# Shaping a minibinder against a plant GDSL esterase/lipase

Let's begin with the starting design, a 68-residue minibinder that lays its first helix along a helix of its target. That target is GDSL esterase/lipase 1-like from Anacardiaceae, possibly just one domain of it. All structures and binding effects here are computed, not measured.

The target sequence: MPDVRERTNEIEVDCVERFMRHATLHNSFLSTVLEQFAHKHPDFKYALFDYYNALRNRTLHPTEYGFKVGNVACCGTGALNGHGCSSTEEPFNLCDDRNEYVFFDGGHTSDRANFQLAELMWRGPKDVTGPHYNVEMLFNL

The starting binder: MDDKEFIKELKKFLKKFLKKLEKELKKGKNKYLLVASGYDGEYFSVFVNPLFAIAGKKLPDNFKIIFS

Predicted structure:
Amino acid sequence: MPDVRERTNEIEVDCVERFMRHATLHNSFLSTVLEQFAHKHPDFKYALFDYYNALRNRTLHPTEYGFKVGNVACCGTGALNGHGCSSTEEPFNLCDDRNEYVFFDGGHTSDRANFQLAELMWRGPKDVTGPHYNVEMLFNL
Amino acid sequence: MDDKEFIKELKKFLKKFLKKLEKELKKGKNKYLLVASGYDGEYFSVFVNPLFAIAGKKLPDNFKIIFS
Repeated sequence: MPDVRERTNEIEVDCVERFMRHATLHNSFLSTVLEQFAHKHPDFKYALFDYYNALRNRTLHPTEYGFKVGNVACCGTGALNGHGCSSTEEPFNLCDDRNEYVFFDGGHTSDRANFQLAELMWRGPKDVTGPHYNVEMLFNL
Repeated sequence: MDDKEFIKELKKFLKKFLKKLEKELKKGKNKYLLVASGYDGEYFSVFVNPLFAIAGKKLPDNFKIIFS
């Protein structure tokens, strides 16, 4: 039993680390090719929103962003409430206040998290939405 | 997917994406929002003219996403 859980946890950690590494690679390559494209096309204006890191920061440091819970969903079952929300066949958990959660269910950010992400796209700092423009700046060009 | 295969597929995806982006520039729209969500296990992030936005299950009420 403990050995099976430890091996399972190690496999889950490896999958999470691979996902995070691949997301980082995607963001790095995308940033590079966009800047090269903008150099080649001087009239190309863009804003790149770093959704991965915005979400990761909230997941890892929820209280810094006004949430109580960062890595457990409000609705679902399992260790992280990551599945089974609204199941008609089996019981599921539902938190008391979804606004204190970064994730509503295993696949969806909460409405409050979505609002924060939209604000970052619109008027976020350049290390979050940039490197040169956010959406507000693009709209007013 | 291992890292080498992922990078290969990512470069392939980005090459196709840049071709699509160049076609959008010909339309005279030069302002783009691009969303860097990363890789979700099966799909690379989605980008939309004139503003790019990632495909997500829910978006803030004060934003409109346009997919290509």

Follow the binder's first helix and you find a hydrophobic stripe: F6, I7, L10, L14, F17, L18, L21 and L25. It covers a target surface that includes L25, F29, L30, V33, L34 and F37. At one end, binder D3 forms a salt bridge with target R21 and a hydrogen bond with target H22. Beyond the helix, L34 and A36 in the binder's first strand rest against target A47 and F49.

## 1. N30H/V35F

Binder N30 sits in a loop with no stable target contact, while V35, in the first strand, grazes target L48 and F49.

Predicted binding is essentially unchanged, so we keep the starting design. H30 finds no partner. F35 lies against target L34, F44 and Y46, with backbone hydrogen bonds to A47 and F49. Added contacts, we see, need not add up to an advantage.

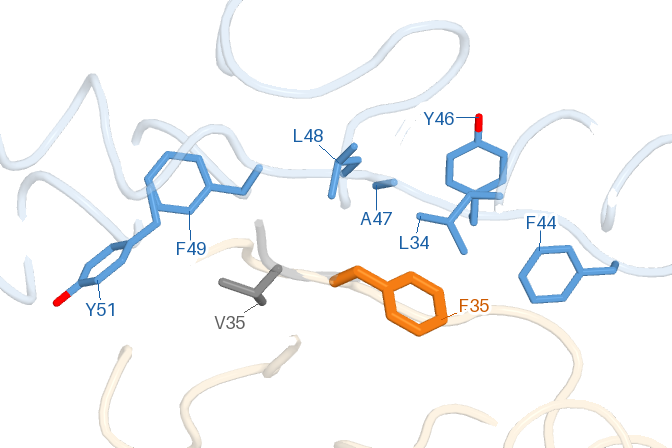
V35F near target L34, F44, Y46, A47 and F49, with the old side chain gray, the new one orange and target residues blue. Here and below, any dashes link polar atoms that lie close in one sampled model; the text counts only contacts that most of the models share.

## 2. G38N

Now consider a glycine in the loop after that strand, which only brushes target H26.

With asparagine, predicted binding is improved, and this becomes the best design so far. N38 itself merely skims target F19. Elsewhere, binder V35 reaches target Y51 and binder A55 meets target W122 and F139, although the first helix loses some packing. Perhaps replacing a flexible glycine changes the loop's preferred shape and helps other parts settle.

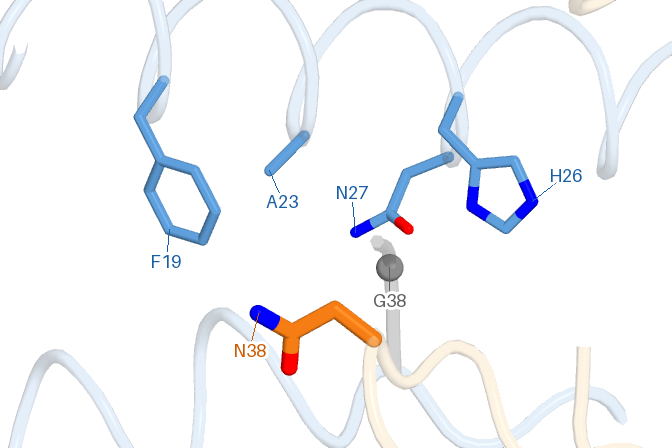
G38N beside target F19, A23, H26 and N27.

## 3. F47Q

In the binder's second helix, F47 touches target Y51, L117 and M121. What happens when a polar amide replaces the ring?

Predicted binding stays about the same, and we keep F47. Q47 has no lasting contact, but binder L14 and V46 pick up target L30, and binder V35 picks up target F49. Those gains may offset the loss.

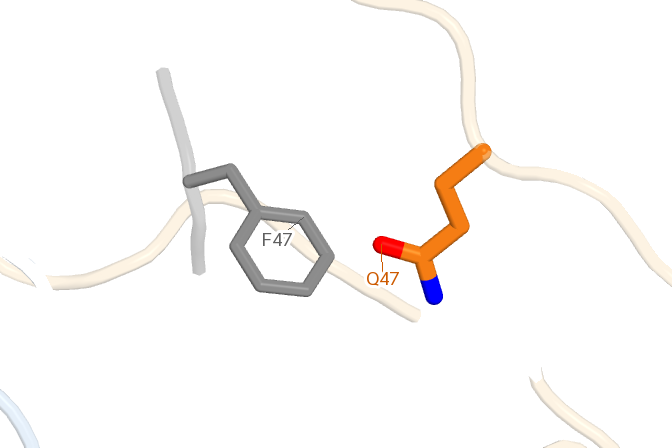
F47Q, with the old binder overlaid on the new pose and no target residue near enough to draw.

## 4. D3R/E22I

These substitutions sit at opposite ends of the first helix. Binder D3 pairs with target R21 and H22, and binder E22 leans on target F37 and H41.

The pair reduces predicted binding and is dropped. I22 still meets target F37, while R3 rests on target L25 without the salt bridge or hydrogen bond. Putting a positive charge beside target R21 is a likely cost, though we cannot separate the two changes.

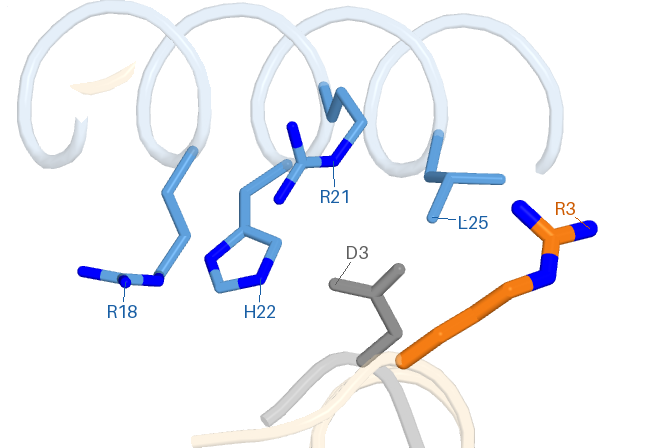
D3R with target R18, R21, H22 and L25.

## 5. V35L/S37I/L51V

Binder V35 and the nearby loop residue S37 both contact target Y51. Over in the second helix, L51 touches target A118 and M121.

Here predicted binding is reduced, so none is kept. L35 only grazes target L48 and F49, I37 meets target N27, and V51 adds target N114 and L117. The pose shifts, and the binder's strand loses backbone hydrogen bonds to target A47 and F49. That disturbed pairing may outweigh the new packing.

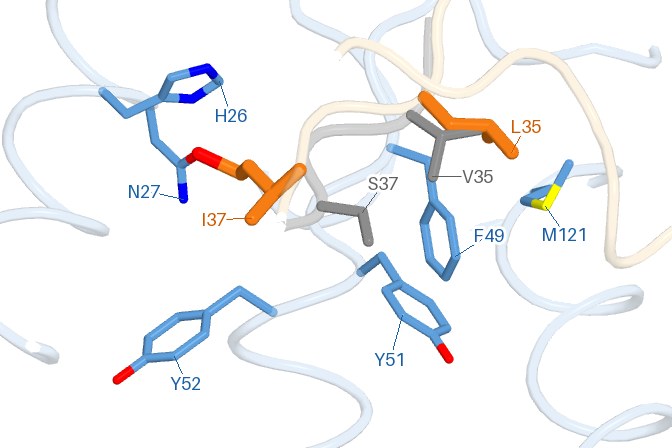
S37I and V35L near target H26, N27, F49 and Y51.

## 6. K31S/P50L

K31, in the binder's first strand, hydrogen-bonds to the backbone of target L138 and L141. P50, in the second helix, sits against target F115.

We see no real change in predicted binding, and neither substitution stays. S31 touches target L138, and L50 touches target N114. The lysine's hydrogen bonds appear dispensable in this setting.

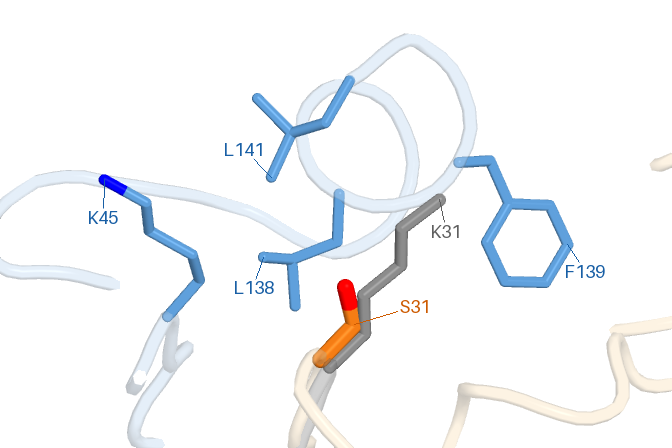
K31S beside target K45, L138, F139 and L141.

## 7. Y43R

This variant puts arginine in place of a binder loop tyrosine that contacts target H108.

It leaves predicted binding roughly unchanged and is set aside. R43 has no steady partner. Binder A36 loses backbone hydrogen bonds to target F49, Y51 and Y52, while packing appears at target H26, L30 and F49. The effects may simply cancel.

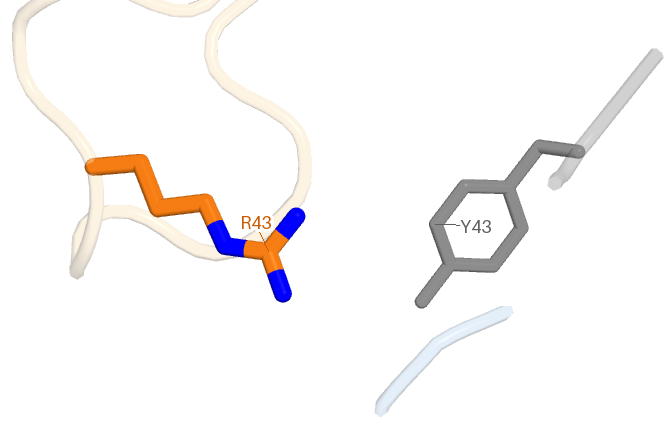
Y43R, with the old binder superimposed on the new pose and no target residue within drawing range.

## 8. Y32K/L33A

Back in the first strand, Y32 lies against target F44 and Y46, and its backbone pairs with K45 and A47. Its binder neighbor L33 contacts target A47, M121 and V135.

Together, the substitutions improve predicted binding, and both join G38N in the best design so far. Notice how the pose moves: A33 takes over the contact with target F44 and the backbone pairing with K45 and A47. K32 reaches target L138 and L141, hydrogen-bonding to the latter's backbone, and binder L14 and F17 regain target L30 and L34.

The strand seems to have slipped by one residue, into a register that may let strand and helix fit at once. Neither substitution can claim that alone.

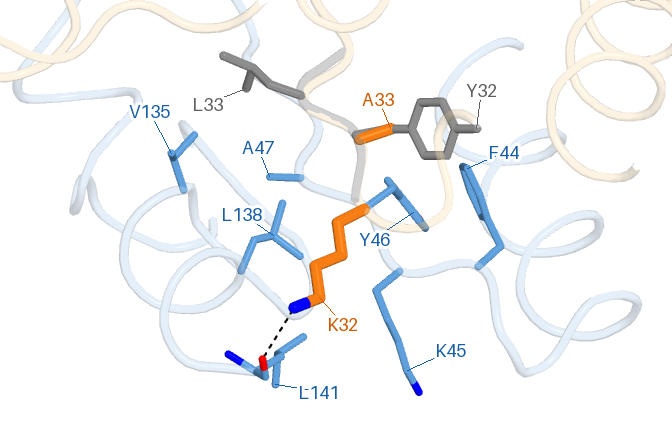
L33A and Y32K among target F44, K45, A47, L138 and L141.

## 9. K31L/Y43D/L59P

Binder K31 now pairs through its backbone with target K45. The binder's loop residues Y43 and L59 have no stable contacts in this pose.

Predicted binding is improved, and we carry all three forward. L31 rests against target F44 and extends the backbone pairing to target D43. P59 meets target F139, while the binder's own D43 stays free of the target. Binder F47 also gains target Y51 and L117. Longer strand pairing and nonpolar cover for the target's aromatic rings are plausible reasons, though the contributions are not isolated.

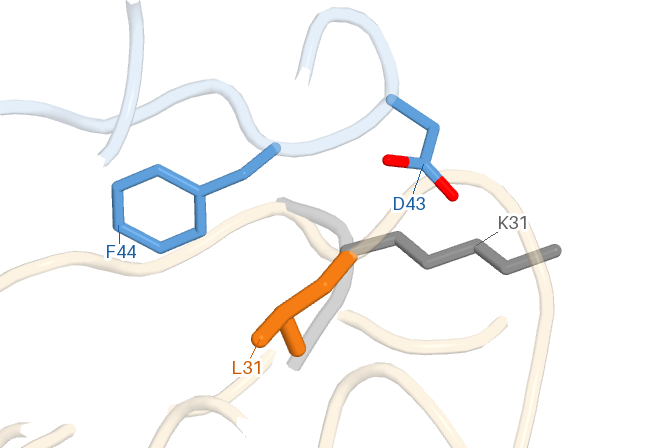
K31L next to target D43 and F44.

## 10. N30K/I54L/I65T

Binder N30 lightly brushes target D43. I54, in the second helix, nestles among target F115, A118, E119 and W122, and I65, in the second strand, has no steady contact.

The result is reduced predicted binding, and the variant is discarded. K30 touches target D43, L54 keeps the same partners, and T65 has none. Binder F47 loses target Y51, among other scattered losses and gains, but the contacts offer no clear explanation.

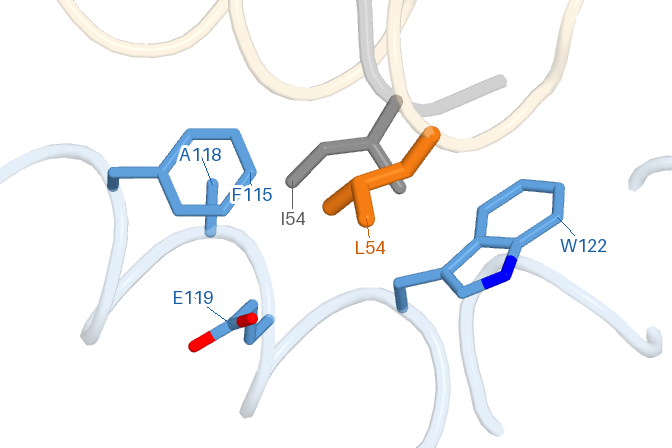
I54L among target F115, A118, E119 and W122.

## 11. V35L/N38I/P59M

By now, binder V35 contacts target L30, L34 and L48, with backbone bonds to A47 and F49. In the binder's loops, N38 has no stable partner and P59 touches target F139.

Predicted binding is reduced, so we leave these behind. L35 keeps the backbone bonds, but its side chain now meets target L34 and Y46. I38 grazes target H26, and M59 stays on target F139. Binder F17 loses target L34, so leucine may fit less neatly beside the helix, although either loop change could also matter.

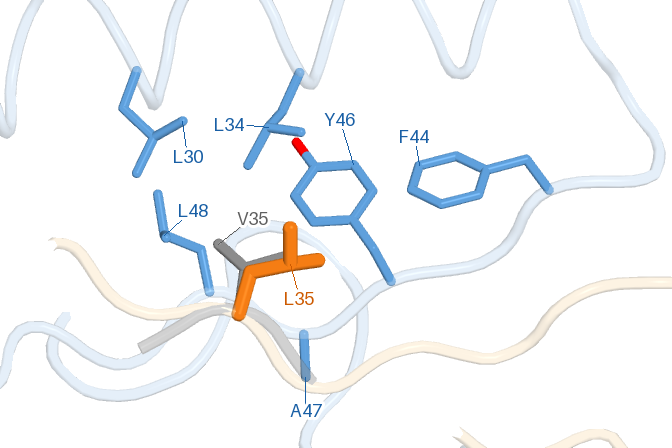
V35L surrounded by target L30, L34, Y46 and L48.

## 12. L21F/F47Y

Both side chains grow here. L21, in the first helix, touches target F37 and F44, and F47, in the second, touches target Y51, L117 and M121.

This combination reduces predicted binding and is not kept. F21 holds the same partners, Y47 retains only target Y51, and binder F17 loses target L34. Remember that F47Q gave up its contacts at little cost in an earlier design. Crowding by F21 is therefore at least as plausible a cause as the new hydroxyl.

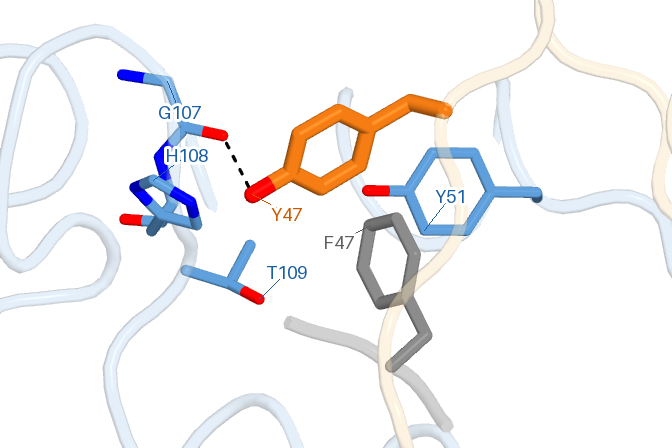
F47Y near target Y51, G107, H108 and T109, with the old binder overlaid on the new pose.

## 13. L10V/P59V

Binder L10 belongs to the helical stripe, contacting target H26 and F29, while binder P59 rests on target F139.

With valine at both positions, predicted binding is reduced, and the best design so far stands. V10 reaches target F29 but no longer H26. V59 keeps target F139, yet the second helix loses contacts with target A118 and W122. Shorter reach at position 10, a looser loop without proline, or both could be responsible.

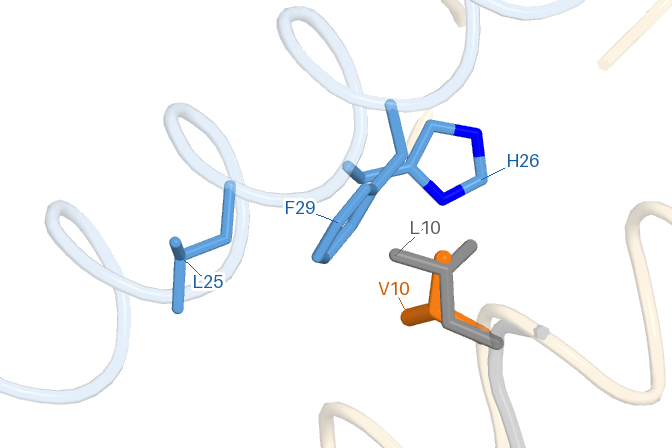
L10V facing target L25, H26 and F29.

## 14. N30K/L34P/N38G

Binder L34 lies mid-strand against target A47, M121 and V135. In the flanking loops, N30 skims target D43, and N38 has no lasting contact.

Predicted binding is greatly reduced, and all three are rejected. The pose shifts, K30 and P34 have no stable partners, and G38 only brushes target H26. Proline lacks a backbone amide hydrogen and fits poorly within a paired strand, making it the leading suspect. But this variant also undoes the helpful G38N.

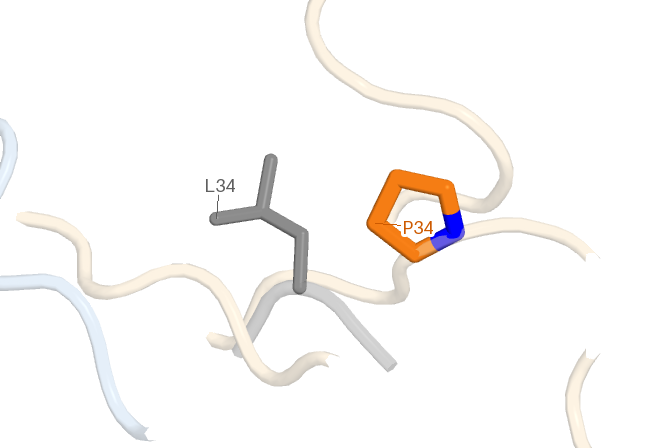
L34P, with the old binder placed over the new pose and no target residue close enough to show.

## 15. A33L

Binder A33 touches target F44 and pairs with the backbone of target K45 and A47. Suppose we restore the original leucine.

Predicted binding is practically unchanged, and alanine stays. L33 makes the same contacts. This suggests that the position works mainly through its backbone, and that the gain from Y32K/L33A was not simply a matter of a smaller side chain here.

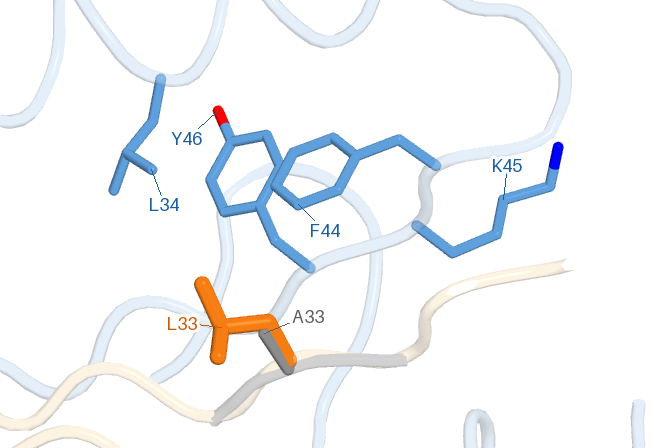
A33L beside target L34, F44, K45 and Y46.

## 16. S37Y/P60V

Both positions lie in binder loops. S37 makes glancing contact with target N27, L30, F49 and Y51, and P60 sits against target F139.

Predicted binding is sharply reduced, so neither is kept. Y37 engages target A23, H26, N27 and Y52 and makes backbone bonds with F49, Y51 and Y52. Meanwhile, V60 loses target F139, the pose shifts, and packing is lost at target R21, Y51 and L141. Accommodating the large ring may strain the wider interface, and removing the proline may contribute.

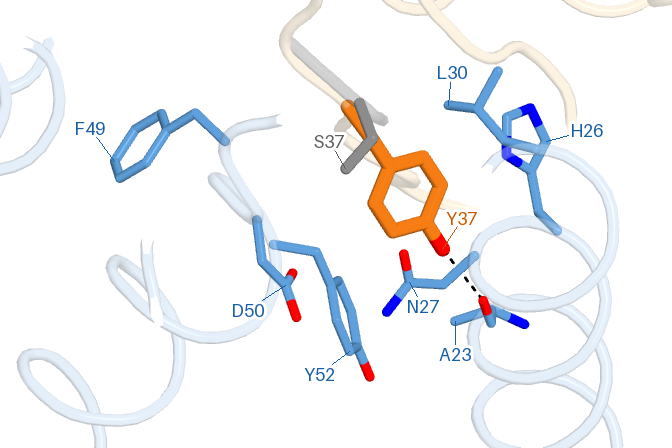
S37Y among target A23, H26, N27, F49 and Y52.

## What this target wants from a binder

The overall best is variant 9, carrying K31L/Y32K/L33A/G38N/Y43D/L59P. Its predicted binding is greatly improved over the start, and its interface is modelled with confidence.

Its sequence: MDDKEFIKELKKFLKKFLKKLEKELKKGKNLKALVASNYDGEDFSVFVNPLFAIAGKKPPDNFKIIFS

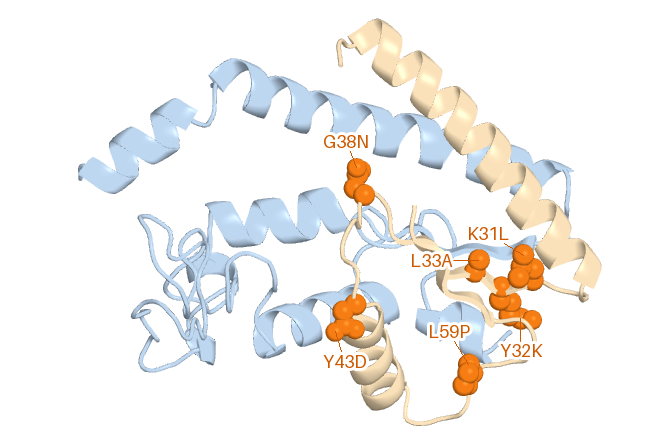
The whole final complex, with the target pale blue, the binder pale orange and side chains that differ from the start as orange spheres.

So what should you take away? First, the predictions favor a hydrophobic helix face, with substantial side chains at binder positions 6, 7, 10, 14, 17, 18, 21 and 25, covering the target from H22 to F44. They also favor an acidic residue at binder position 3, beside target R21.

Second, they favor a binder strand at positions 31 to 35 whose backbone pairs with target D43, K45, A47 and F49. The best design has leucine at 31 and 34, lysine at 32 and valine at 35, with alanine or leucine serving about equally at 33. In the following loop, asparagine is preferred to glycine at 38.

Third, they favor nonpolar cover for target F115, W122, V135 and F139, supplied by binder P50, L51, F52, I54, A55, P59, P60 and F63.

As for what to avoid, the largest predicted losses accompany proline within the first strand, or a bulky residue at binder position 37 together with loss of P60. Plainer losses accompany charge reversal at 3, a shorter side chain at 10, a larger one at 21, leucine at 35 and replacement of P59. Each of these comes from a combined variant, so treat them as cautions about individual positions.